# Tuning a minibinder against a DUF2000 protein

The most distinctive residue of this binding site has no side chain: a glycine in the first turn of a target helix, where the backbone lies open to a partner. Around it sit a small hydrophobic patch and a rim of polar and charged groups. The target is a DUF2000 domain-containing protein from Lactobacillales, and a 93-residue minibinder faces it with its second and third helices.

Target sequence: MRRNVIVLEKHLHPGEVGNVSAILMGQMVKKEAALFSDDTILDLNGVQHAGIKNSTIILKAGAGQILNLADSVKANPDLISVVFSATGQSLNNQFSDYQAKIKSSSTEVTRPVGIMLSGEDSIIRSITKKFSVLQ

Starting binder: GVSVKEAQKLAKKAIKKLRKIAESEPNAPGAEEAKLMVEAYAEDFIDLAKTNDREEFEGIESSFNDKVDKKQDIWRKDLKKALKEFKKEAGFS

Co-folded model of the target and the binder:
Amino acid sequence: MRRNVIVLEKHLHPGEVGNVSAILMGQMVKKEAALFSDDTILDLNGVQHAGIKNSTIILKAGAGQILNLADSVKANPDLISVVFSATGQSLNNQFSDYQAKIKSSSTEVTRPVGIMLSGEDSIIRSITKKFSVLQ
Amino acid sequence: GVSVKEAQKLAKKAIKKLRKIAESEPNAPGAEEAKLMVEAYAEDFIDLAKTNDREEFEGIESSFNDKVDKKQDIWRKDLKKALKEFKKEAGFS
Repeated sequence: MRRNVIVLEKHLHPGEVGNVSAILMGQMVKKEAALFSDDTILDLNGVQHAGIKNSTIILKAGAGQILNLADSVKANPDLISVVFSATGQSLNNQFSDYQAKIKSSSTEVTRPVGIMLSGEDSIIRSITKKFSVLQ
Repeated sequence: GVSVKEAQKLAKKAIKKLRKIAESEPNAPGAEEAKLMVEAYAEDFIDLAKTNDREEFEGIESSFNDKVDKKQDIWRKDLKKALKEFKKEAGFS
């Protein structure tokens, strides 16, 4: 069974929680489209609903913990990971500058504020068991 | 354990010591990354002093030590020692 986890910096404001989570899921789907159904899902009135196949858990952690997690999982072949950073937040709608800045920065300089992991349930649980649920 | 006020004082002292260690070899390879790593954890140490949450401390301690072990060869021993001193003084031992 597949498990999705988003780990967010614990001081993010509610709007940031939503924004960062949406960006992370969007990029994750490009890496693993099978997270969502290919079929259009309509209710009895024809309203389309999201075709998400597996649970997605939102956790919180400190900035240092997210930084270390990003570094720890970057080359792990048993999962897929994606990061979003304060650099990305500050260069919103400025993709060319964002891309150039990221490409010239260490992970520390980017200042990660969120990371998403997707993979086999037991592997993802093992990596994320120490983080608390975002409330 | 110690009072919240004393824990906050100890956390600020610990952060100051960690910064001094990370800045001790400013021209060495990895110096900027060491400084930025310490700054990423600094807020978490202050928050720990406010909550006195042992489980949260253990998670942050594990993360910090893992990151230091992987990246911070020059500063590794001193950074881990400073965190261990904070752990003992703040009553997380």

All the structures and binding outcomes here come from computation, not from measurement. Each mutant is built from the baseline, meaning the best design so far, and compared with it. Replacements are always in the binder, and target residues are identified as such.

## Asp47Gln

What happens when an acid on helix 2 becomes a neutral amide?

Result: Predicted binding is weaker. Asp47 forms a salt bridge with target Lys10 and a hydrogen bond with target His11. Glutamine is longer and uncharged, so it may suit this loop less well, although the mutant has no reliable pose to confirm that.

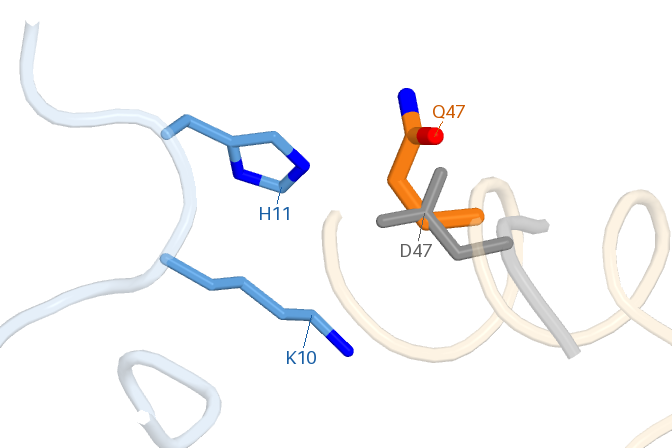
Asp47Gln beside target Lys10 and His11, with the old side chain in gray, the new one in orange and target residues in blue. Only one of the repeated predictions is pictured each time, with dashes for its possible hydrogen bonds; the description keeps to bonds found in a majority of the models.

## Ser63Leu and Lys71Trp

How does helix 3 take two hydrophobic replacements?

Result: The pair is strongly disfavored by the calculation. In the baseline, Ser63 rests against target Gln65, and binder Lys71 pairs with target Asp71. The mutant cannot be placed with confidence. Added bulk and the loss of a salt bridge are both plausible causes.

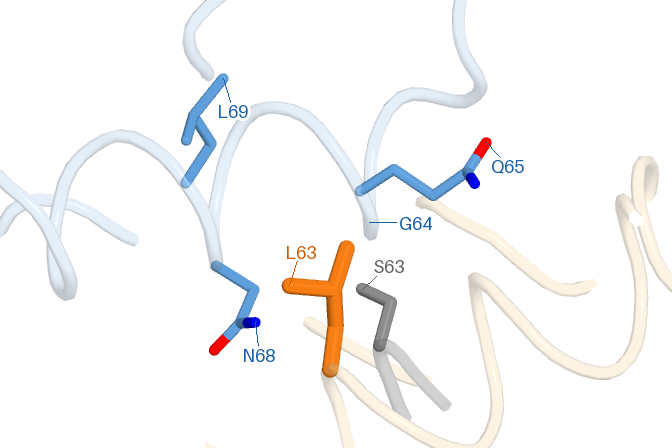
Ser63Leu laid onto the baseline pose, near target Gly64, Gln65, Asn68 and Leu69.

## Tyr41Lys, Asp66Tyr and Lys70Arg

What if three hydrogen-bonding side chains change at once?

Result: This is predicted to weaken binding greatly. Tyr41, on helix 2, covers target Gly64 and bonds to its backbone, while Asp66 and Lys70, on helix 3, bond to target Asn68 and Ser72 respectively. No trustworthy complex emerges, and no single replacement can be blamed.

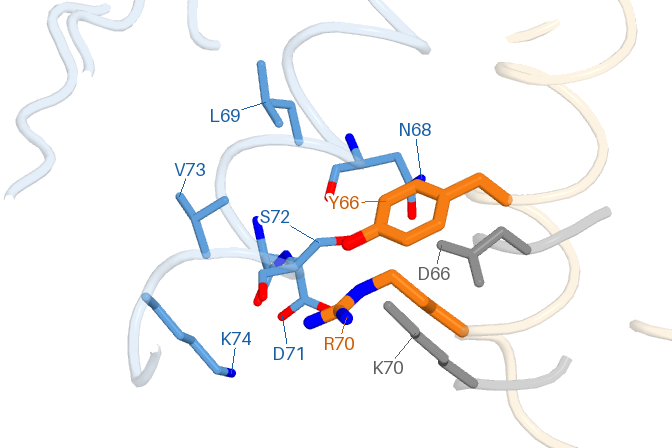
Lys70Arg and Asp66Tyr laid onto the baseline pose, near target Asn68, Asp71 and Ser72.

## Asp44Leu

Can leucine stand in for a similarly shaped acid on helix 2?

Result: The replacement is computed to be highly unfavorable. Asp44 lies against target Gly62, just before the target helix begins. Exposed backbone NH groups at the start of a helix generally welcome an oxygen partner, which leucine cannot supply. That is a likely explanation, though the mutant's placement is uncertain.

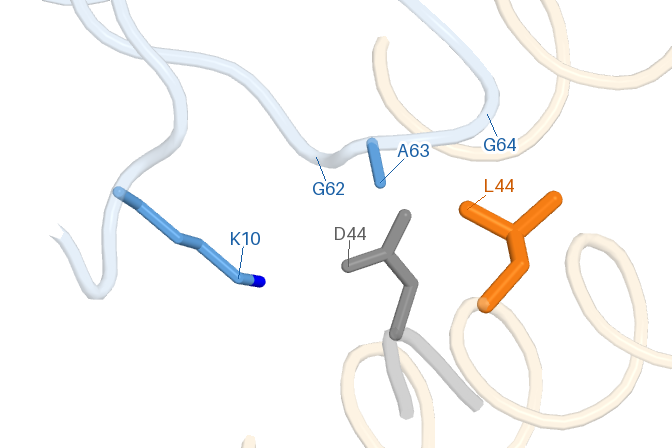
Asp44Leu laid onto the baseline pose, with target Lys10, Gly62, Ala63 and Gly64.

## Leu36Glu, Ala40Gly and Asp44Ile

What comes of rearranging polarity along helix 2?

Result: Predicted binding is far weaker. Leu36 contacts target Glu108 and Val109, Ala40 meets target Ala63, and Asp44 meets target Gly62. With no dependable new pose, each change is suspect: glutamate could repel target Glu108, glycine could loosen the helix, and isoleucine removes a polar group.

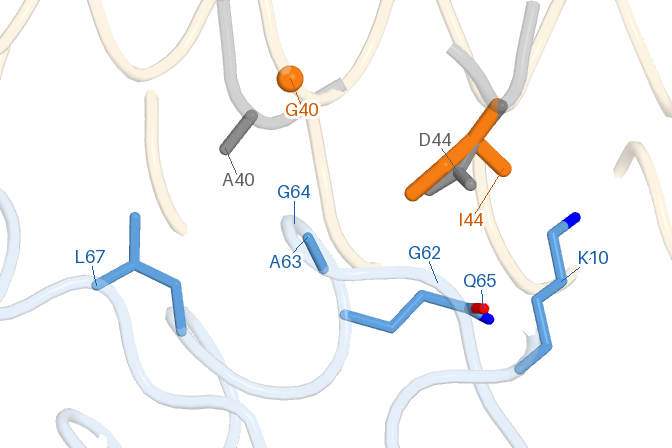
Asp44Ile and Ala40Gly laid onto the baseline pose, near target Gly62, Ala63 and Gly64.

## Ala40Ile, Tyr41Leu and Lys71Leu

Does a more aliphatic face across both helices suit the site?

Result: These changes are expected to reduce affinity sharply. They add bulk against target Ala63, remove the hydroxyl that bonds to target Gly64, and remove the charge that pairs with target Asp71. The model settles on no clear arrangement, leaving their separate costs unknown.

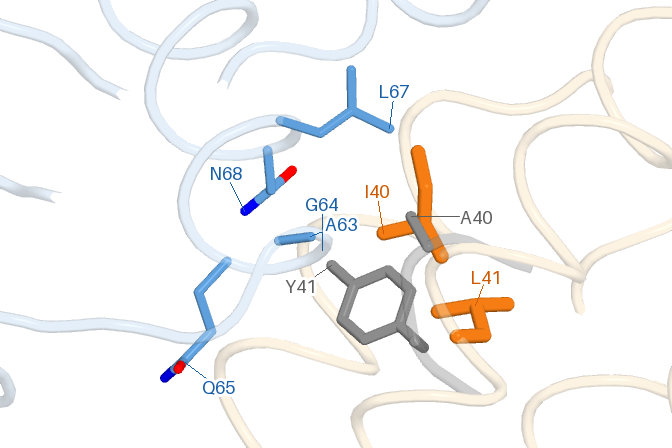
Ala40Ile and Tyr41Leu laid onto the baseline pose, near target Ala63, Gly64 and Leu67.

## Glu32Lys and Lys67Tyr

How does a charge reversal on helix 2 combine with a new ring on helix 3?

Result: Predicted binding is stronger, and this mutant becomes the baseline. Glu32 had no lasting contact, whereas Lys32 grazes target Val109. Tyr67 only brushes target Asn68, giving up the lysine's packing and its salt bridges to target Asp71 and Glu108.

The benefit may lie elsewhere. Met37 now meets target Glu108, Glu43 pairs with target Arg111, and Asp44 bonds to the backbone of target Gln65, although Asp47 loses its bridge to target Lys10. Neither replacement can be credited alone.

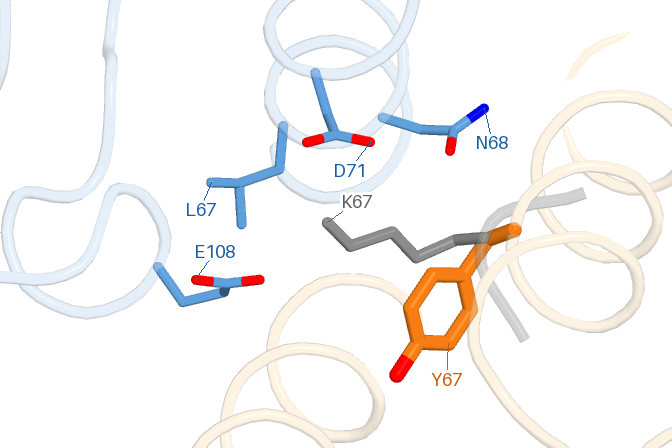
Lys67Tyr with target Leu67, Asn68, Asp71 and Glu108.

## Tyr41Glu and Lys71His

What if an acid faces the exposed glycine while histidine joins helix 3?

Result: The calculation heavily disfavors this mutant. Glutamate lacks the flat ring that covers target Gly64, and histidine, being mostly neutral, is probably a poorer partner than lysine for target Asp71. The new contacts are too uncertain to describe.

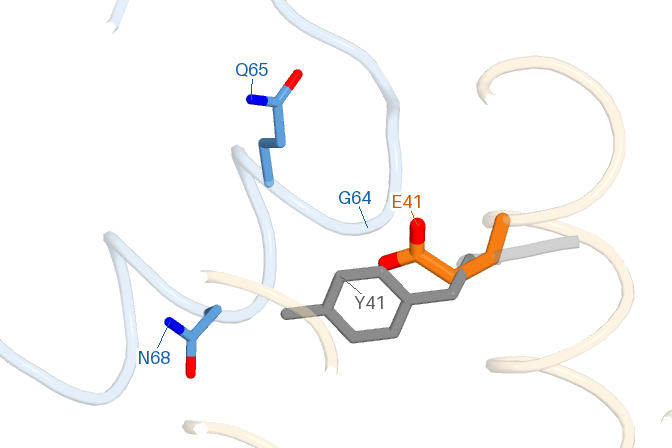
Tyr41Glu with target Gly64, Gln65 and Asn68.

## Ser63Phe and Lys71Phe

How do two phenylalanines fare on helix 3?

Result: They are predicted to weaken binding by a wide margin. In this baseline, Ser63 touches target Gln65 and its backbone bonds to target Asn68, a close approach that a ring might obstruct. Phe71 also cannot form a salt bridge with target Asp71. No convincing pose distinguishes these explanations.

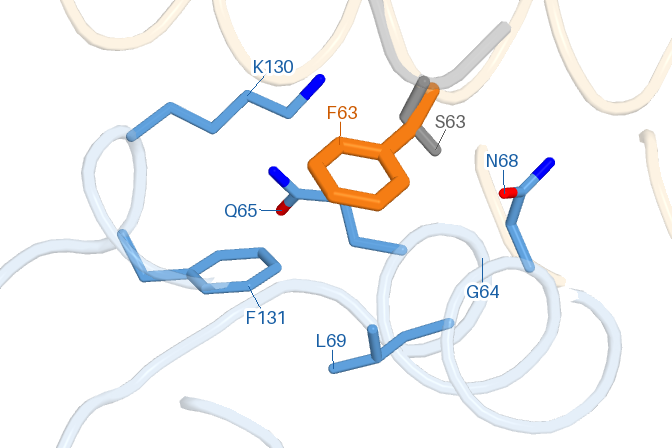
Ser63Phe with target Gln65, Asn68, Lys130 and Phe131.

## Leu36Ile and Asp44Thr

What do two beta-branched residues do on helix 2?

Result: Predicted binding is about the same, so the baseline stays. Ile36 keeps leucine's contacts with target Glu108 and Val109. Thr44 only skims the surface, losing aspartate's hydrogen bonds to the backbone of target Ala63, Gly64 and Gln65.

Other shifts may compensate: Asp47 regains its bridge to target Lys10, though Glu43 loses its own to target Arg111. Set against the earlier leucine, threonine suggests that a small polar residue is tolerable at position 44.

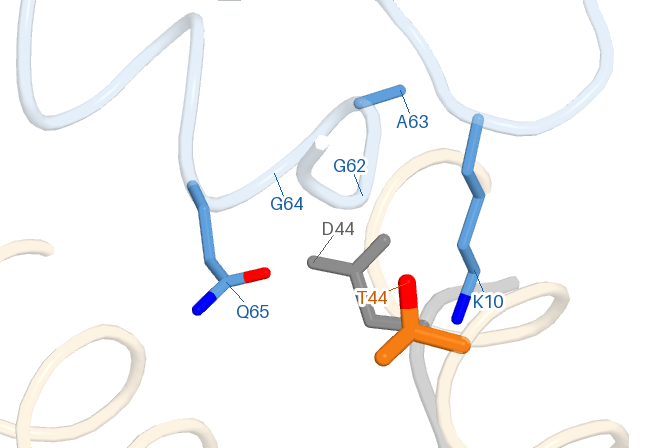
Asp44Thr with target Lys10, Gly62, Ala63, Gly64 and Gln65.

## Glu56Asp and Ser63Gln

What if one helix 3 side chain shortens and another lengthens?

Result: The combination is computed to be very unfavorable. Glu56 forms a salt bridge with target Lys10, which aspartate may struggle to reach. Glutamine may crowd the spot where Ser63 meets target Gln65 and Asn68. Both are inferences, since the mutant's binding geometry is unresolved.

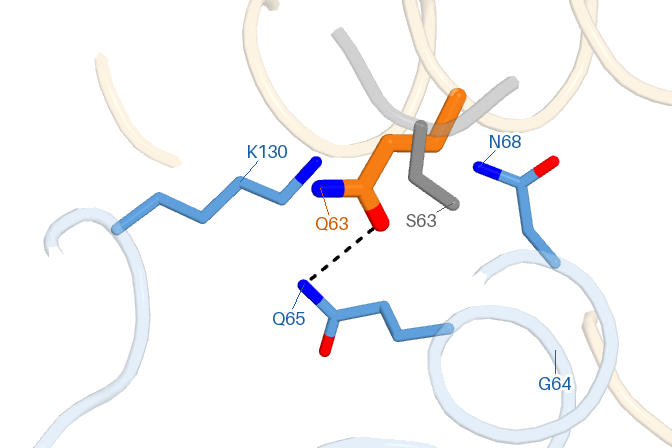
Ser63Gln with target Gly64, Gln65, Asn68 and Lys130.

## Met37Asn

Does it matter if this helix 2 methionine turns polar?

Result: Expected affinity is essentially unchanged, and the baseline keeps methionine. Met37 lies against target Leu67 and Glu108, whereas Asn37 hydrogen-bonds to that glutamate. Asp47 also recovers its bridge to target Lys10. The polar gains appear to balance the lost packing.

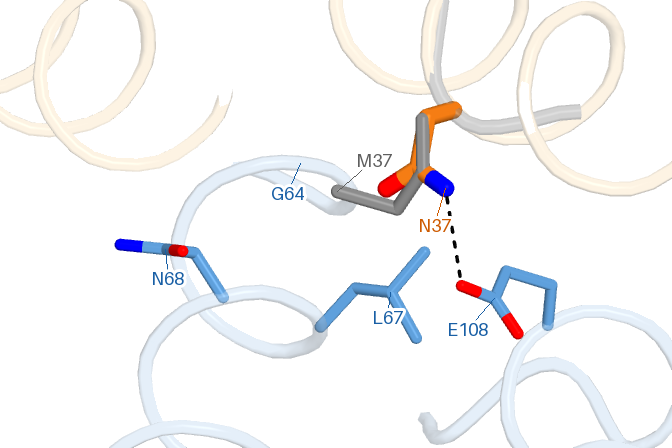
Met37Asn with target Gly64, Leu67, Asn68 and Glu108.

## Ile46Lys

What does a lysine do at a helix 2 position outside the interface?

Result: Predicted binding is much stronger, and Lys46 enters the baseline. Neither side chain makes a consistent contact with the target. Elsewhere, Lys32 settles against target Val109 and Tyr67 against target Leu67 and Asn68, while Met37 loses its packing.

These shifts do not clearly explain so large a gain. Lysine might steady the helix by interacting with nearby binder acids such as Glu43, one turn away, but that is conjecture.

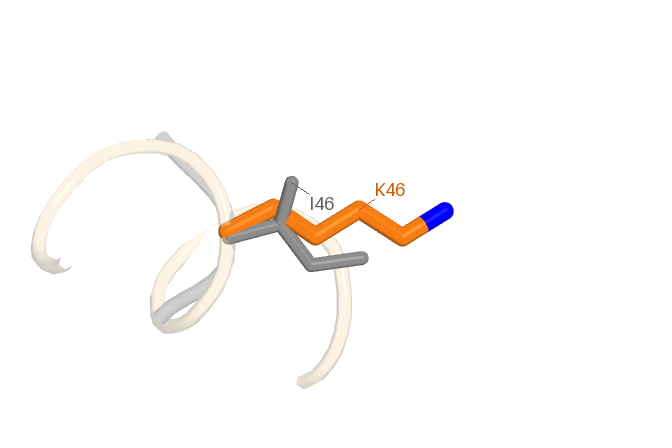
Ile46Lys, with no target residue near enough to be drawn.

## Glu33Asp and Ala40Pro

How does helix 2 respond to a shorter acid and a proline?

Result: The pair is expected to reduce affinity. Glu33 bonds to target Ser106 and leans on target Glu108, but Asp33 holds neither contact, and Lys32 slips from target Val109. Pro40 still meets target Ala63, though proline lacks a backbone NH and may distort the helix.

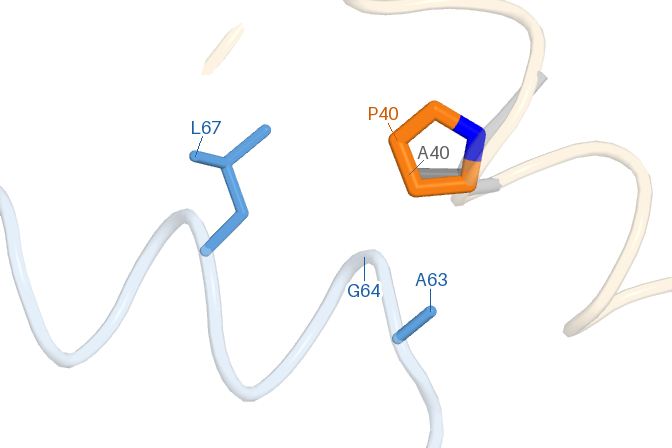
Ala40Pro with target Ala63, Gly64 and Leu67.

## Gly59Phe and Ser63Asp

What about a ring and an acid on successive turns of helix 3?

Result: Predicted binding is much weaker. Gly59 lightly touches target Gln65 and Lys130, while Phe59 finds no regular partner. Asp63 stays against target Gln65 and adds hydrogen bonds to target Asn68 and a salt bridge to target Lys130.

Meanwhile, Asp44 loses its bond to the backbone of target Gln65, and target Lys10 switches its salt bridge from Glu56 to Asp47. The local gains may come at the expense of the overall fit.

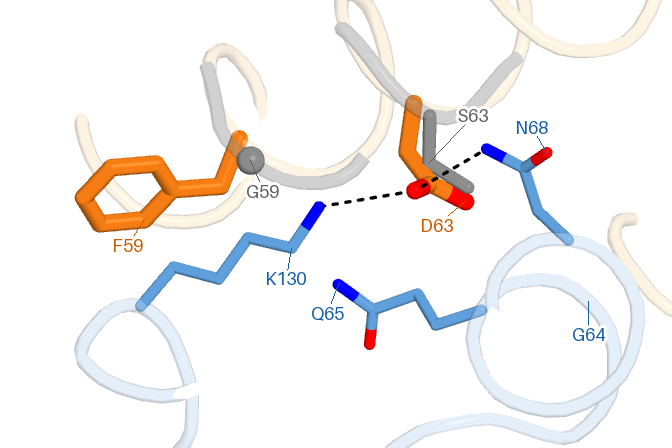
Ser63Asp and Gly59Phe with target Gly64, Gln65, Asn68 and Lys130.

## Ala7Leu, Leu10Ile and Tyr67Ile

What follows from two aliphatic replacements in helix 1 and another in helix 3?

Result: The trio is favored by the calculation and is carried into the baseline. Ile67 keeps tyrosine's packing against target Leu67 and Asn68 but drops its contacts with target Glu108. That glutamate now pairs with binder Lys71, which no longer sits close to the like-charged target Lys74. Met37 also returns to target Leu67.

Positions 7 and 10 have no persistent target contact before or after, so any contribution probably comes through the binder's fold. The three effects cannot be separated.

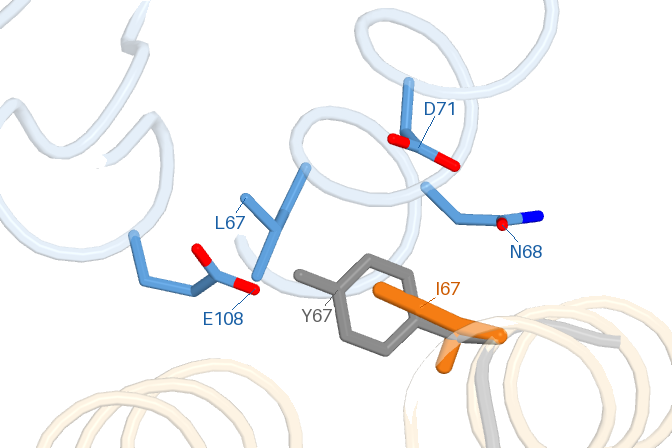
Tyr67Ile with target Leu67, Asn68, Asp71 and Glu108.

## Ala40Leu

How does a larger hydrophobic side chain fare in the middle of helix 2?

Result: Leucine is predicted to weaken binding. Ala40 sits against target Ala63, close enough for a backbone-to-backbone hydrogen bond with target Gly64. Leu40 keeps the packing and extends it to target Leu67 and Arg111, but the hydrogen bond disappears. Close approach seems to matter more here than added contact.

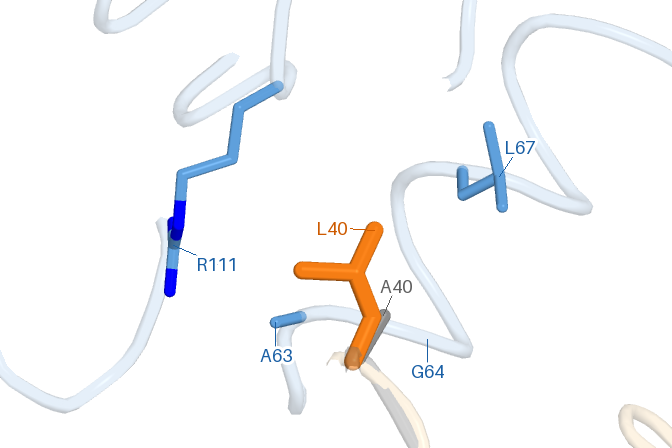
Ala40Leu with target Ala63, Gly64, Leu67 and Arg111.

## Lys32Met, Glu33Gln and Asp66Leu

What happens when three charged interface residues become neutral?

Result: A large drop in affinity is expected. On helix 2, Lys32 touches target Val109 and Glu33 bonds to target Ser106. On helix 3, Asp66 bonds to target Asn68 and Ser72, which a leucine side chain cannot do. That loss may contribute, but the mutant yields no reliable structure of the complex.

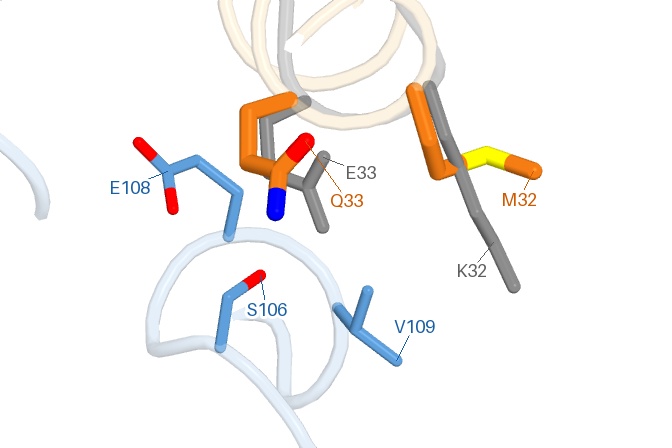
Glu33Gln and Lys32Met with target Ser106, Glu108 and Val109.

## Ala40Tyr, Glu43Asn and Lys70His

How do a ring and an amide on helix 2 work with a histidine on helix 3?

Result: Together they are computed to be strongly unfavorable. Tyr40 reaches target Leu67, Glu108 and Arg111 but forfeits the backbone bond to target Gly64. His70 only grazes target Asp71, losing lysine's salt bridge there and its hydrogen bonds to target Asn68 and Ser72. Asn43 removes a like charge near target Glu9, but any relief appears to be outweighed.

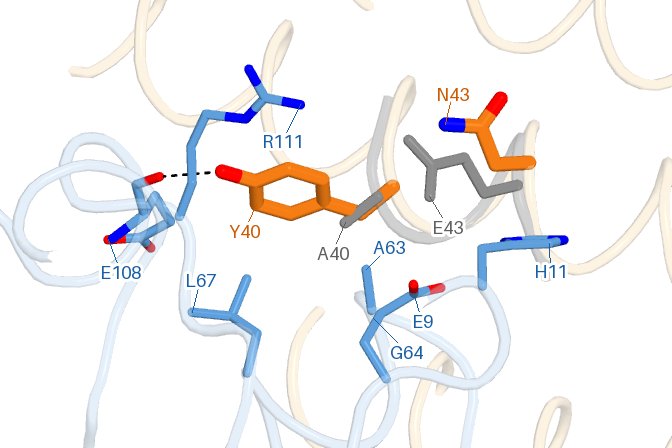
Ala40Tyr and Glu43Asn with target Glu9, Ala63, Gly64, Leu67, Glu108 and Arg111.

## The final design and what the target wants

The best design carries Ala7Leu, Leu10Ile, Glu32Lys, Ile46Lys and Lys67Ile, the last reached by way of tyrosine. Its predicted binding is far stronger than that of the starting binder, and its interface is modelled with confidence.

Final binder: GVSVKELQKIAKKAIKKLRKIAESEPNAPGAKEAKLMVEAYAEDFKDLAKTNDREEFEGIESSFNDIVDKKQDIWRKDLKKALKEFKKEAGFS

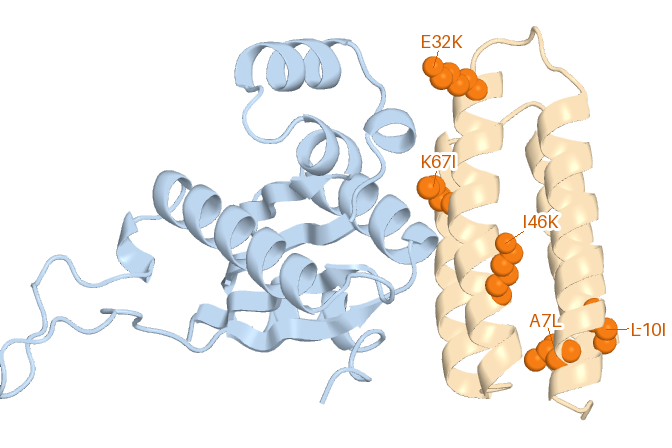
The final complex, with the target in pale blue, the binder in pale orange and side chains that differ from the start as orange spheres.

The predictions favor a close fit to the backbone around target Gly64. That calls for a small residue such as alanine at binder position 40 and a compact polar one, aspartate or perhaps threonine, at 44. Tyrosine at 41 supplies both a ring and a hydrogen bond, although it is never replaced on its own.

Around this center, the favored pattern puts leucine or isoleucine at 36 against target Val109, and a hydrophobic side chain at 67 against target Leu67. It keeps a small serine at 63 and a polar rim: Glu33 facing target Ser106, Asp47 and Glu56 facing target His11 and Lys10, and Asp66, Lys70 and Lys71 along target Asn68, Asp71 and Ser72. Most of this evidence comes from combined replacements. Single replacements show that position 37 tolerates asparagine and that lysine is strongly favored over isoleucine at 46, outside the interface.

The predictions argue against bulk at 40, a hydrophobic residue at 44 and, less certainly, enlarging position 63 or stripping charge from the rim. Mutants that gain side-chain contacts by giving up the backbone bond between binder position 40 and target Gly64 are predicted to bind more weakly.